Side-chain replacements in a nanobody against a DUF6922 protein

The target was a DUF6922 domain-containing protein from Chloroflexota: MAARNRSSHTSIPLAPNGLPASSDWLFPEYDFEKMTPKKHYSTIIERILERGRWDEINWLFDHYGEKQVKQWVRQHGFQGLSRRSFALWKLVLGIKRYRRPWWAKIDNAWPY

The starting binder was this nanobody: EVQLVESGGGLVQAGGSLRLSCVASGIDIEDNIMAWYRQPPGNERDWVATILGDLTFYADSVKGRFTVSRDNAKNTLYLQMNSLEPEDTATYYCWDITRNIWGQGTLVTVSS

Predicted starting complex, target first:
């Protein structure tokens, strides 16, 4: 078992609302100061996985944990992430099974 | 010339340990997303572990027993495998996900 070392990635500056201070640009439709990691977890996971900087991604996994983020990708990543981001996060997290809406199962049925 | 070369495989008894190495040449792996996959005899390649910056991710079957790490000075990715079980028998592959480059594999055989 590898020895546990403290990591510098936990040093990202946080805003008073508990989110990375650098992340307000990810949420233009929200009043950022009123957002909280607990209330807005699904949107926060989505936006940081899609467009977050490396240090914001580190915070995301430190805060929510691998299990919750992986489950979010399984349940919502197909619809919530761009094709490229979803492909990347499936590979990074080793995801083989994920939820697809019914219309995505017929995507090759129409030639246009 | 760009290569990933795995080594450290071999025959080991159940309960034993091995450390696999993946030495990169012609590329710098420091900022890349790197992974270990394994292919059991007669089966598809299965995800084992991913390292992404300071973050590490593991398949449930190896969590707590395997540790992925890298040494940027040696341009080398490692997989420390402890408490090995016969079902860990496979050819282990190093994958630079960022550049989409695979190594040739190193065989690990775990005997009971």
């Amino acid at each position: 078992m590898a020895a546990r070392n403290r990591s510098s990635h936990t040093s990202i500056p946080l805003a008073p609302n508990g989110l990375p201070a650098s992340s307000d640009w990810l949420f233009p439709e929200y009043d950022f100061e009123k957002m909280t990691p607990k209330k807005h977890y699904s949107t926060i996971i989505e936006r940081i996985l899609e467009r977050g900087r490396w240090d914001e991604i580190n915070w995301l996994f430190d805060h929510y944990g691998e299990k919750q983020v992986k489950q979010w990708v399984r349940q919502h990543g197909f619809q919530g992430l761009s094709r490229r981001s979803f492909a990347l996060w499936k590979l990074v997290l080793g995801i083989k099974r994920y939820r697809r809406p019914w219309w995505a199962k017929i995507d090759n049925a129409w030639p246009y | 010339e760009v290569q990933l070369v795995e080594s450290g495989g071999g025959l080991v008894q159940a309960g034993g340990s091995l450390r696999l190495s993946c030495v990169a040449s012609g590329i710098d792996i420091e900022d890349n997303i790197m992974a270990w996959y394994r292919q059991p005899p007669g089966n598809e390649r299965d995800w084992v572990a991913t390292i992404l910056g300071d973050l590490t991710f593991y398949a449930d079957s190896v969590k707590g027993r395997f540790t992925v790490s890298r040494d940027n000075a040696k341009n080398t990715l490692y997989l420390q495998m402890n408490s090995l079980e016969p079902e860990d028998t496979a050819t282990y592959y190093c994958w630079d996900i960022t550049r989409n480059i695979w190594g040739q594999g190193t065989l690990v055989t775990v005997s009971s």

Let's begin with the site, numbering each chain sequentially rather than by an antibody scheme. The target offered a largely hydrophobic helical surface, including W54, F61, L88, W89, L91, V92 and L93. The binder covered it with I33 from CDR1, T50, L52, L55 and F57 from CDR2, and W95 and I97 from CDR3. From the framework, W47 lay against target L93 and G94, and D46 formed a salt bridge with target K96. The structures were all modelled, so take every effect on binding as a prediction.

Mutant 1. The first replacement was Y58D in CDR2, where the tyrosine only grazed target E66. The mutant ranked about level with the starting design, which remained the reference, our best design so far. Aspartate also just brushed E66, suggesting that this position contributed little.

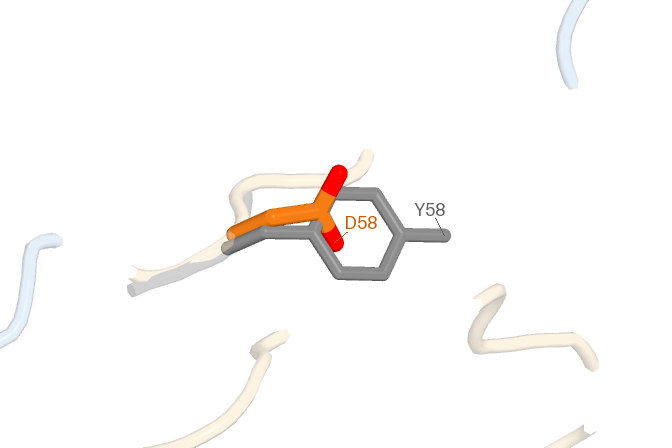
Y58D, with no target residue near enough to draw; close-ups show old side chains in gray, new ones in orange and target residues in blue. The close-ups each come from a single predicted structure, whose polar contacts are dashed; the text follows the consensus of the predictions, so the two can differ.

Mutant 2. I33E changed a CDR1 isoleucine that rested on target L88 and V92. Predicted affinity was lower than for the reference, and no reliable binding pose emerged. A carboxylate was probably a poor partner for those hydrocarbon side chains.

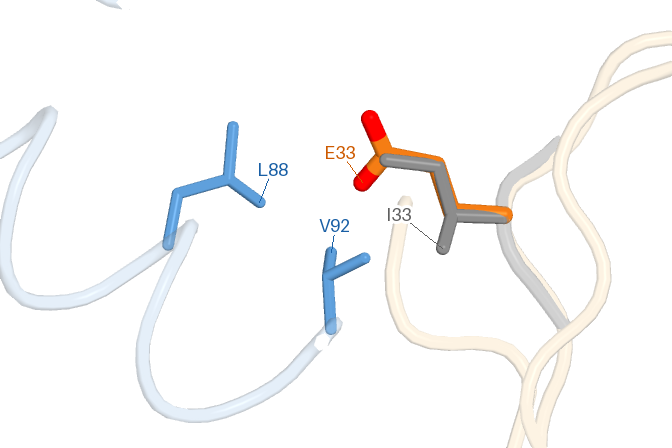
I33E laid onto the earlier pose, beside target L88 and V92.

Mutant 3. Next came N32H in CDR1 with R99D in CDR3, where neither original residue touched the target consistently. The pair outperformed the reference in silico, and both were carried forward. The new residues made no steady contact either, so the contacts explained neither the gain nor which replacement produced it.

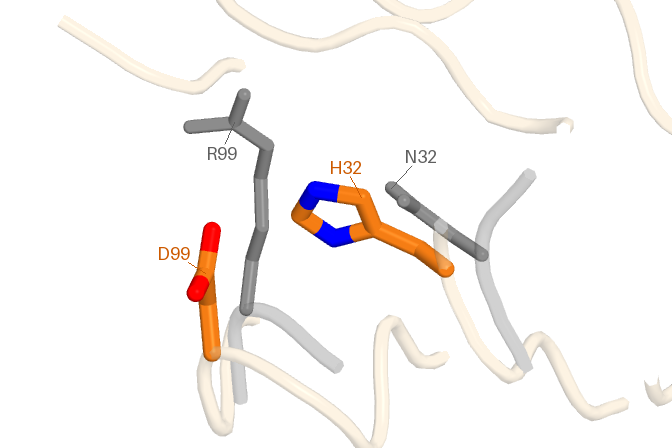
N32H and R99D, with no target residue close enough to show.

Mutant 4. In CDR2, L52M replaced a leucine nestled against target W54, W89 and V92. This mutant ranked higher and became the reference. Methionine kept W54 and W89 but exchanged V92 for target I57. Its longer, more flexible chain may have fitted this hydrophobic patch better.

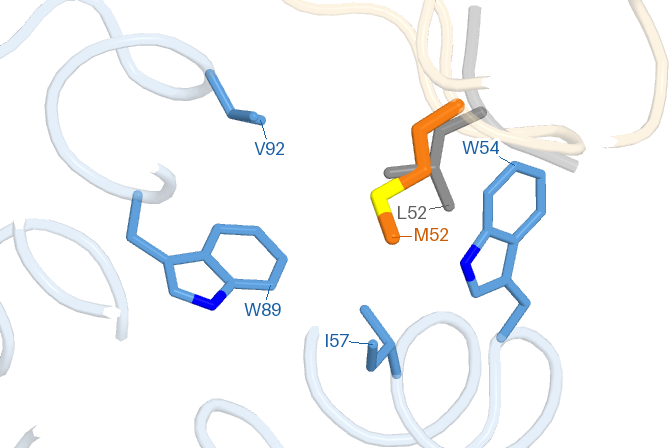
L52M among target W54, I57, W89 and V92.

Mutant 5. L55P and F57H came together in CDR2. The leucine had touched target I57, N58 and F61, and the phenylalanine target F61, E66, V92 and L93. Predicted affinity was far lower, with no dependable pose. Proline might have distorted the loop, or the more polar histidine might have weakened hydrophobic packing.

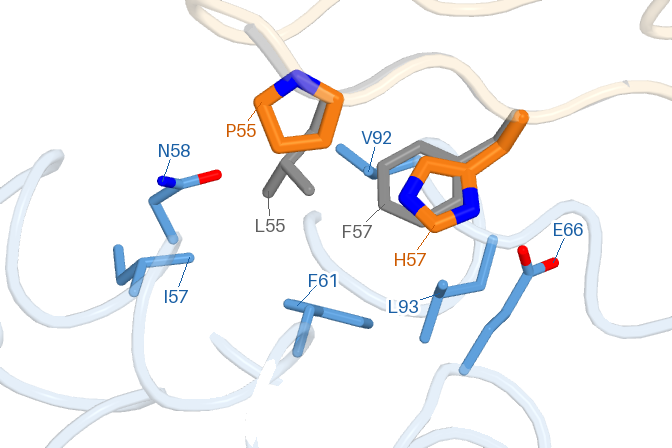
L55P and F57H laid onto the earlier pose, with target I57, N58, F61, E66, V92 and L93.

Mutant 6. F57W, on its own, enlarged the ring that met target F61, E66, V92 and L93. It underperformed the reference in silico by a wide margin. The pose was uncertain, but one reading is that the indole was too bulky for the space.

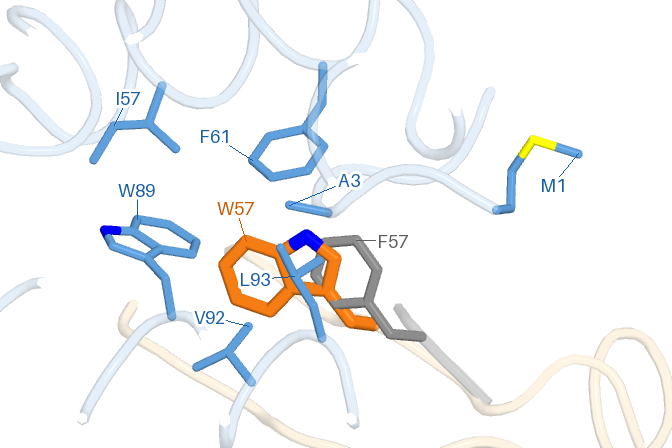
F57W with nearby target residues, including F61, W89, V92 and L93.

Mutant 7. E30K reversed a CDR1 charge at a position that only skimmed target W54. Predicted affinity was higher, making this the new reference. Lysine skimmed W54 just as lightly, although the binder shifted its pose. The local contacts offered no clear explanation.

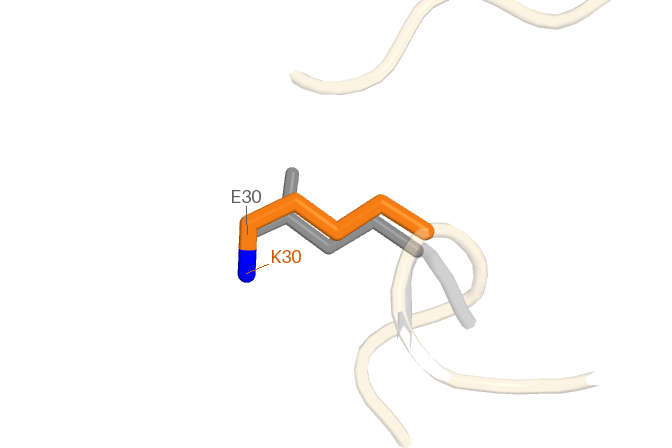
E30K, with no target residue within drawing range.

Mutant 8. T56I replaced a CDR2 threonine whose backbone hydrogen-bonded to the backbone of target A3. Predicted affinity was essentially unchanged, and the reference stood. Isoleucine had no lasting target contact, so that bond was perhaps of little net value.

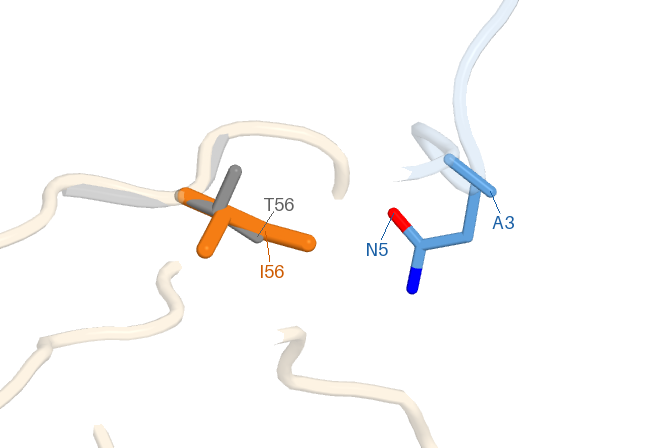
T56I near target A3 and N5.

Mutant 9. F57N put a small amide in place of the ring, which by now touched target A3 as well as F61, E66, V92 and L93. The mutant ranked far lower. In a shifted pose, asparagine hydrogen-bonded to the target V92 backbone and touched G94, while binder T50 lost its own bond to that backbone. Binder W47 traded target L93 and G94 for L91, and binder M52 gained target F61 and V92. Those new contacts apparently could not make up for the ring's packing.

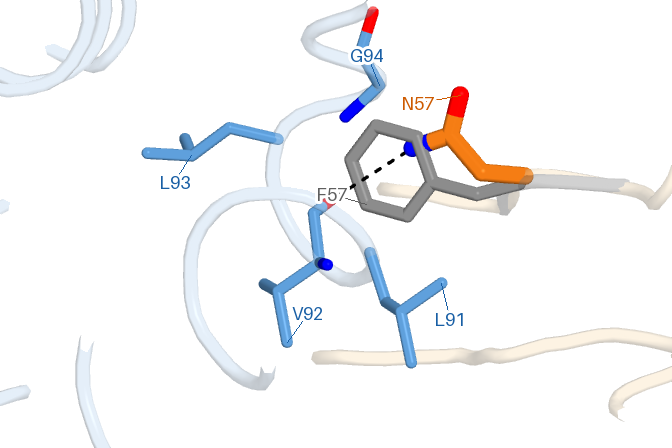
F57N with the old binder laid onto the new pose, beside target L91, V92, L93 and G94.

Mutant 10. K30P in CDR1 and G53V in CDR2 changed two residues at the fringe of target W54. Together they gave much lower predicted affinity. Proline made no steady contact, valine pressed against W54, and the pose moved. Binder M52 and L55 both left target I57, gaining target V92 and W54 respectively, and binder I33 lost W54. Either added bulk or a restricted backbone could have unsettled the fit.

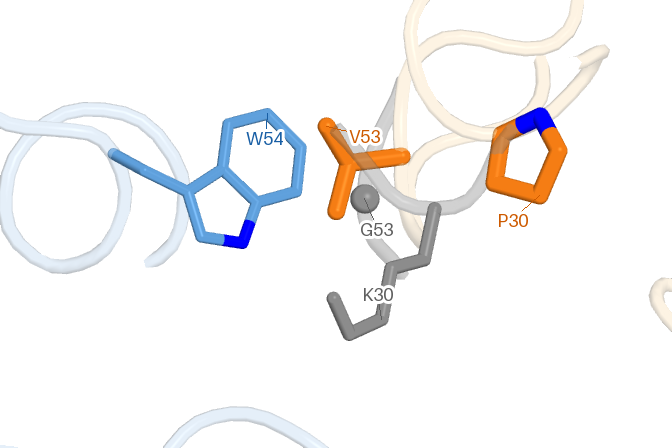
K30P and G53V with target W54.

Mutant 11. L55W exchanged the CDR2 leucine lying on target I57, N58 and F61 for tryptophan. In silico, it heavily underperformed the reference and could not be placed with confidence. The large, rigid ring may not have fitted where leucine did.

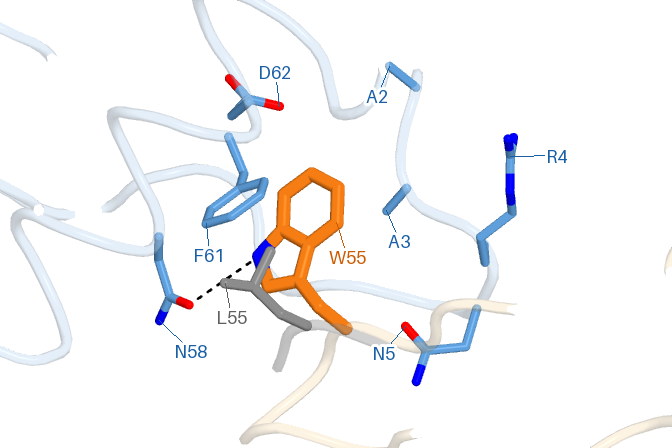
L55W with target N58, F61, D62 and residues A2 to N5.

Mutant 12. T50S and D54G both fell in CDR2. The threonine had touched target V92 and hydrogen-bonded to its backbone, while the aspartate lay against target H9. The pair ranked higher and entered the reference. Serine preserved both interactions with V92, and glycine lightly brushed target N58. Smaller side chains may have let the loop settle, but neither replacement was tested alone.

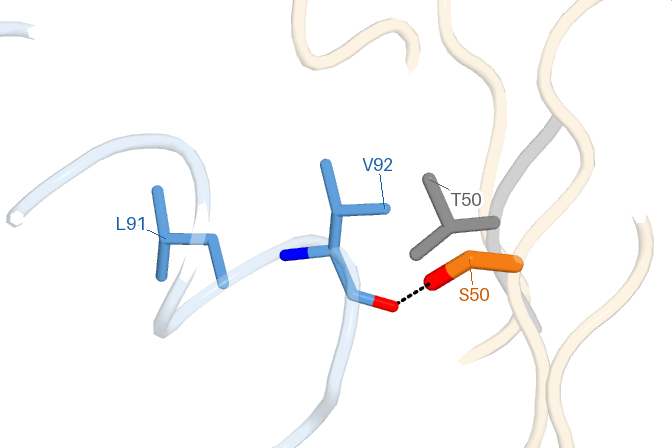
T50S beside target L91 and V92.

Mutant 13. I33E returned, this time with F57L. The isoleucine now touched target A3, W54, L88 and V92, and the phenylalanine target F61, E66, V92 and L93. Predicted affinity was far lower, and the pose was unresolved. Burying a charge probably hurt again, though the leucine's share could not be separated.

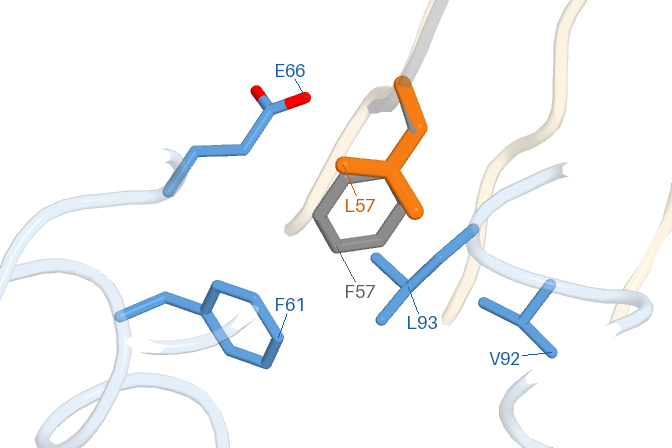
F57L laid onto the earlier pose, with target F61, E66, V92 and L93.

Mutant 14. I33Y and F57I replaced the same two residues, which shared target V92 among their contacts. This combination ranked far below the reference. Tyrosine hydrogen-bonded to target W54 and retained packing with W54, L88 and V92, but not A3. The new isoleucine kept target F61, E66 and L93 but missed V92, which binder I97 picked up. An extra hydrogen bond seemingly did not offset a poorer fit at one or both positions.

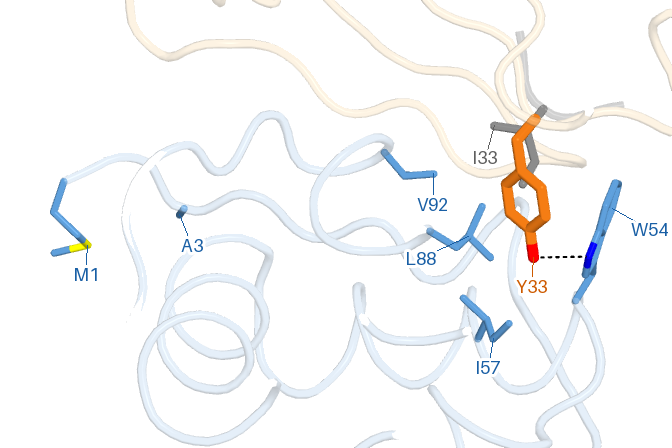
I33Y among target M1, A3, W54, I57, L88 and V92.

Mutant 15. I33M changed the isoleucine on target A3, W54, L88 and V92, while G53N changed the glycine that grazed W54. The mutant greatly underperformed in silico. Methionine kept only L88 and V92, and asparagine leaned on W54. Binder M52 lost target I57, and both it and binder I97 gained target V92. Reduced packing at binder position 33, crowding at 53, or both could have been responsible.

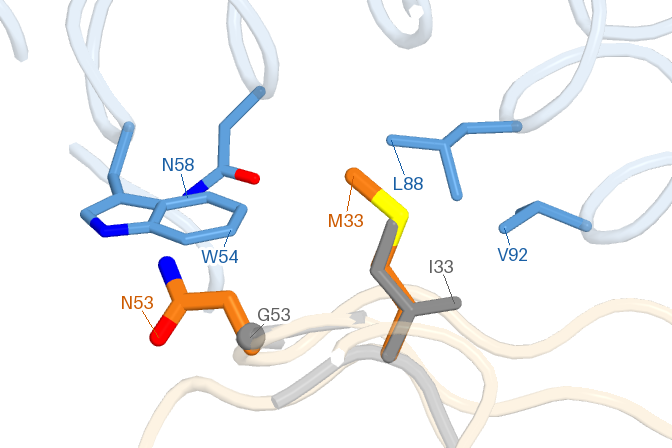
I33M and G53N with the old binder laid onto the new pose, showing target W54, N58, L88 and V92.

Mutant 16. G54E added an acid where glycine had brushed target N58, and F57Y added a hydroxyl to the ring on target F61, E66, V92 and L93. The result ranked much lower, without a trustworthy pose. The hydroxyl may have been costly to bury, or glutamate may have disturbed the loop.

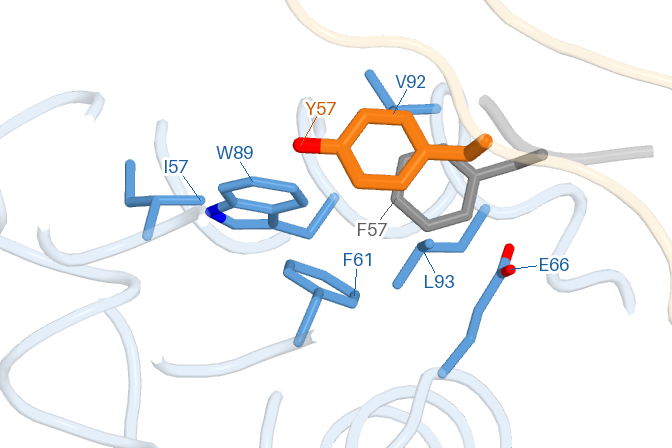
F57Y among target I57, F61, E66, W89, V92 and L93.

Mutant 17. G53D changed only the CDR2 glycine at the edge of target W54. Predicted affinity was far lower than for the reference. Aspartate rested on W54, and the pose shifted. Recall that valine and asparagine made the same contact: the loop probably needed glycine's small size or backbone freedom here.

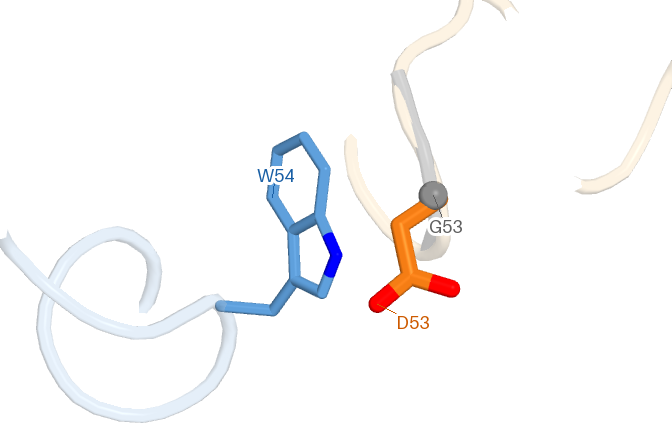
G53D beside target W54, with the old binder laid onto the new pose.

Mutant 18. D31G removed a CDR1 side chain that lay against target N5, where the two backbones also shared a hydrogen bond. It underperformed sharply in silico. Glycine held no steady contact, the pose moved, binder I33 lost target V92, and binder M52 exchanged target I57 for V92. Aspartate may have held the loop in shape, which would explain how removing a side chain could cost a backbone bond.

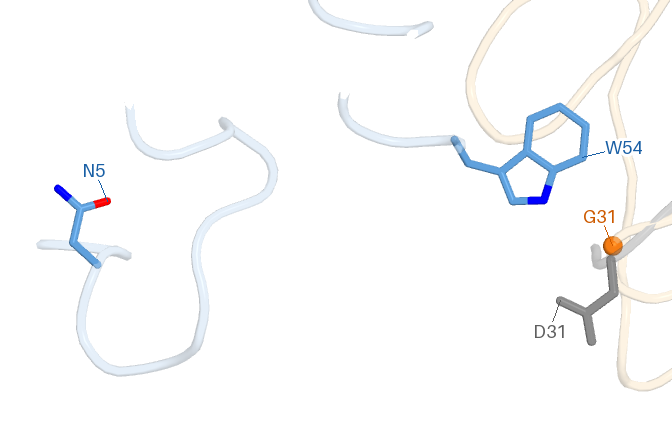
D31G with target N5 and W54.

The best design overall was therefore mutant 12, carrying E30K, N32H, T50S, L52M, D54G and R99D. It ranked far higher than the start, and its interface was predicted with confidence.

Its sequence was: EVQLVESGGGLVQAGGSLRLSCVASGIDIKDHIMAWYRQPPGNERDWVASIMGGLTFYADSVKGRFTVSRDNAKNTLYLQMNSLEPEDTATYYCWDITDNIWGQGTLVTVSS

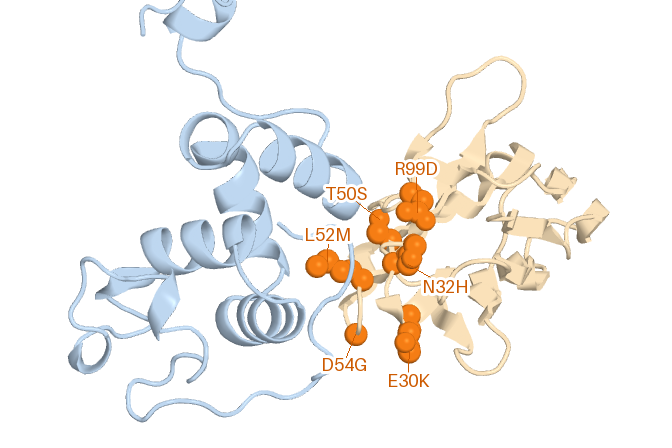
The whole final complex, with the target pale blue, the binder pale orange and side chains that differ from the start as orange spheres.

So what did this target want? The predictions favored a closely fitted hydrophobic center: binder I33 against target W54, L88 and V92, flexible M52 against target W54, I57 and W89, aliphatic L55 against target I57 and F61, and the plain phenyl ring of F57 against target F61, V92 and L93. Binder W47, W95 and I97 extended that surface but were never varied.

Around it, the favored model had a small hydroxyl side chain at binder position 50 bonding to the target V92 backbone, and binder D31 against target N5. Binder T98 bonded to the target A3 backbone, and binder D46 and D99 formed salt bridges with target K96 and R4, although the R4 bridge was not seen when D99 first appeared.

On the binder, the predictions argued against an acid at 33, tryptophan at 55, glycine at 31 and adding a side chain at 53. Above all, they favored keeping F57: every mutant that replaced it, alone or in a pair, ranked far lower.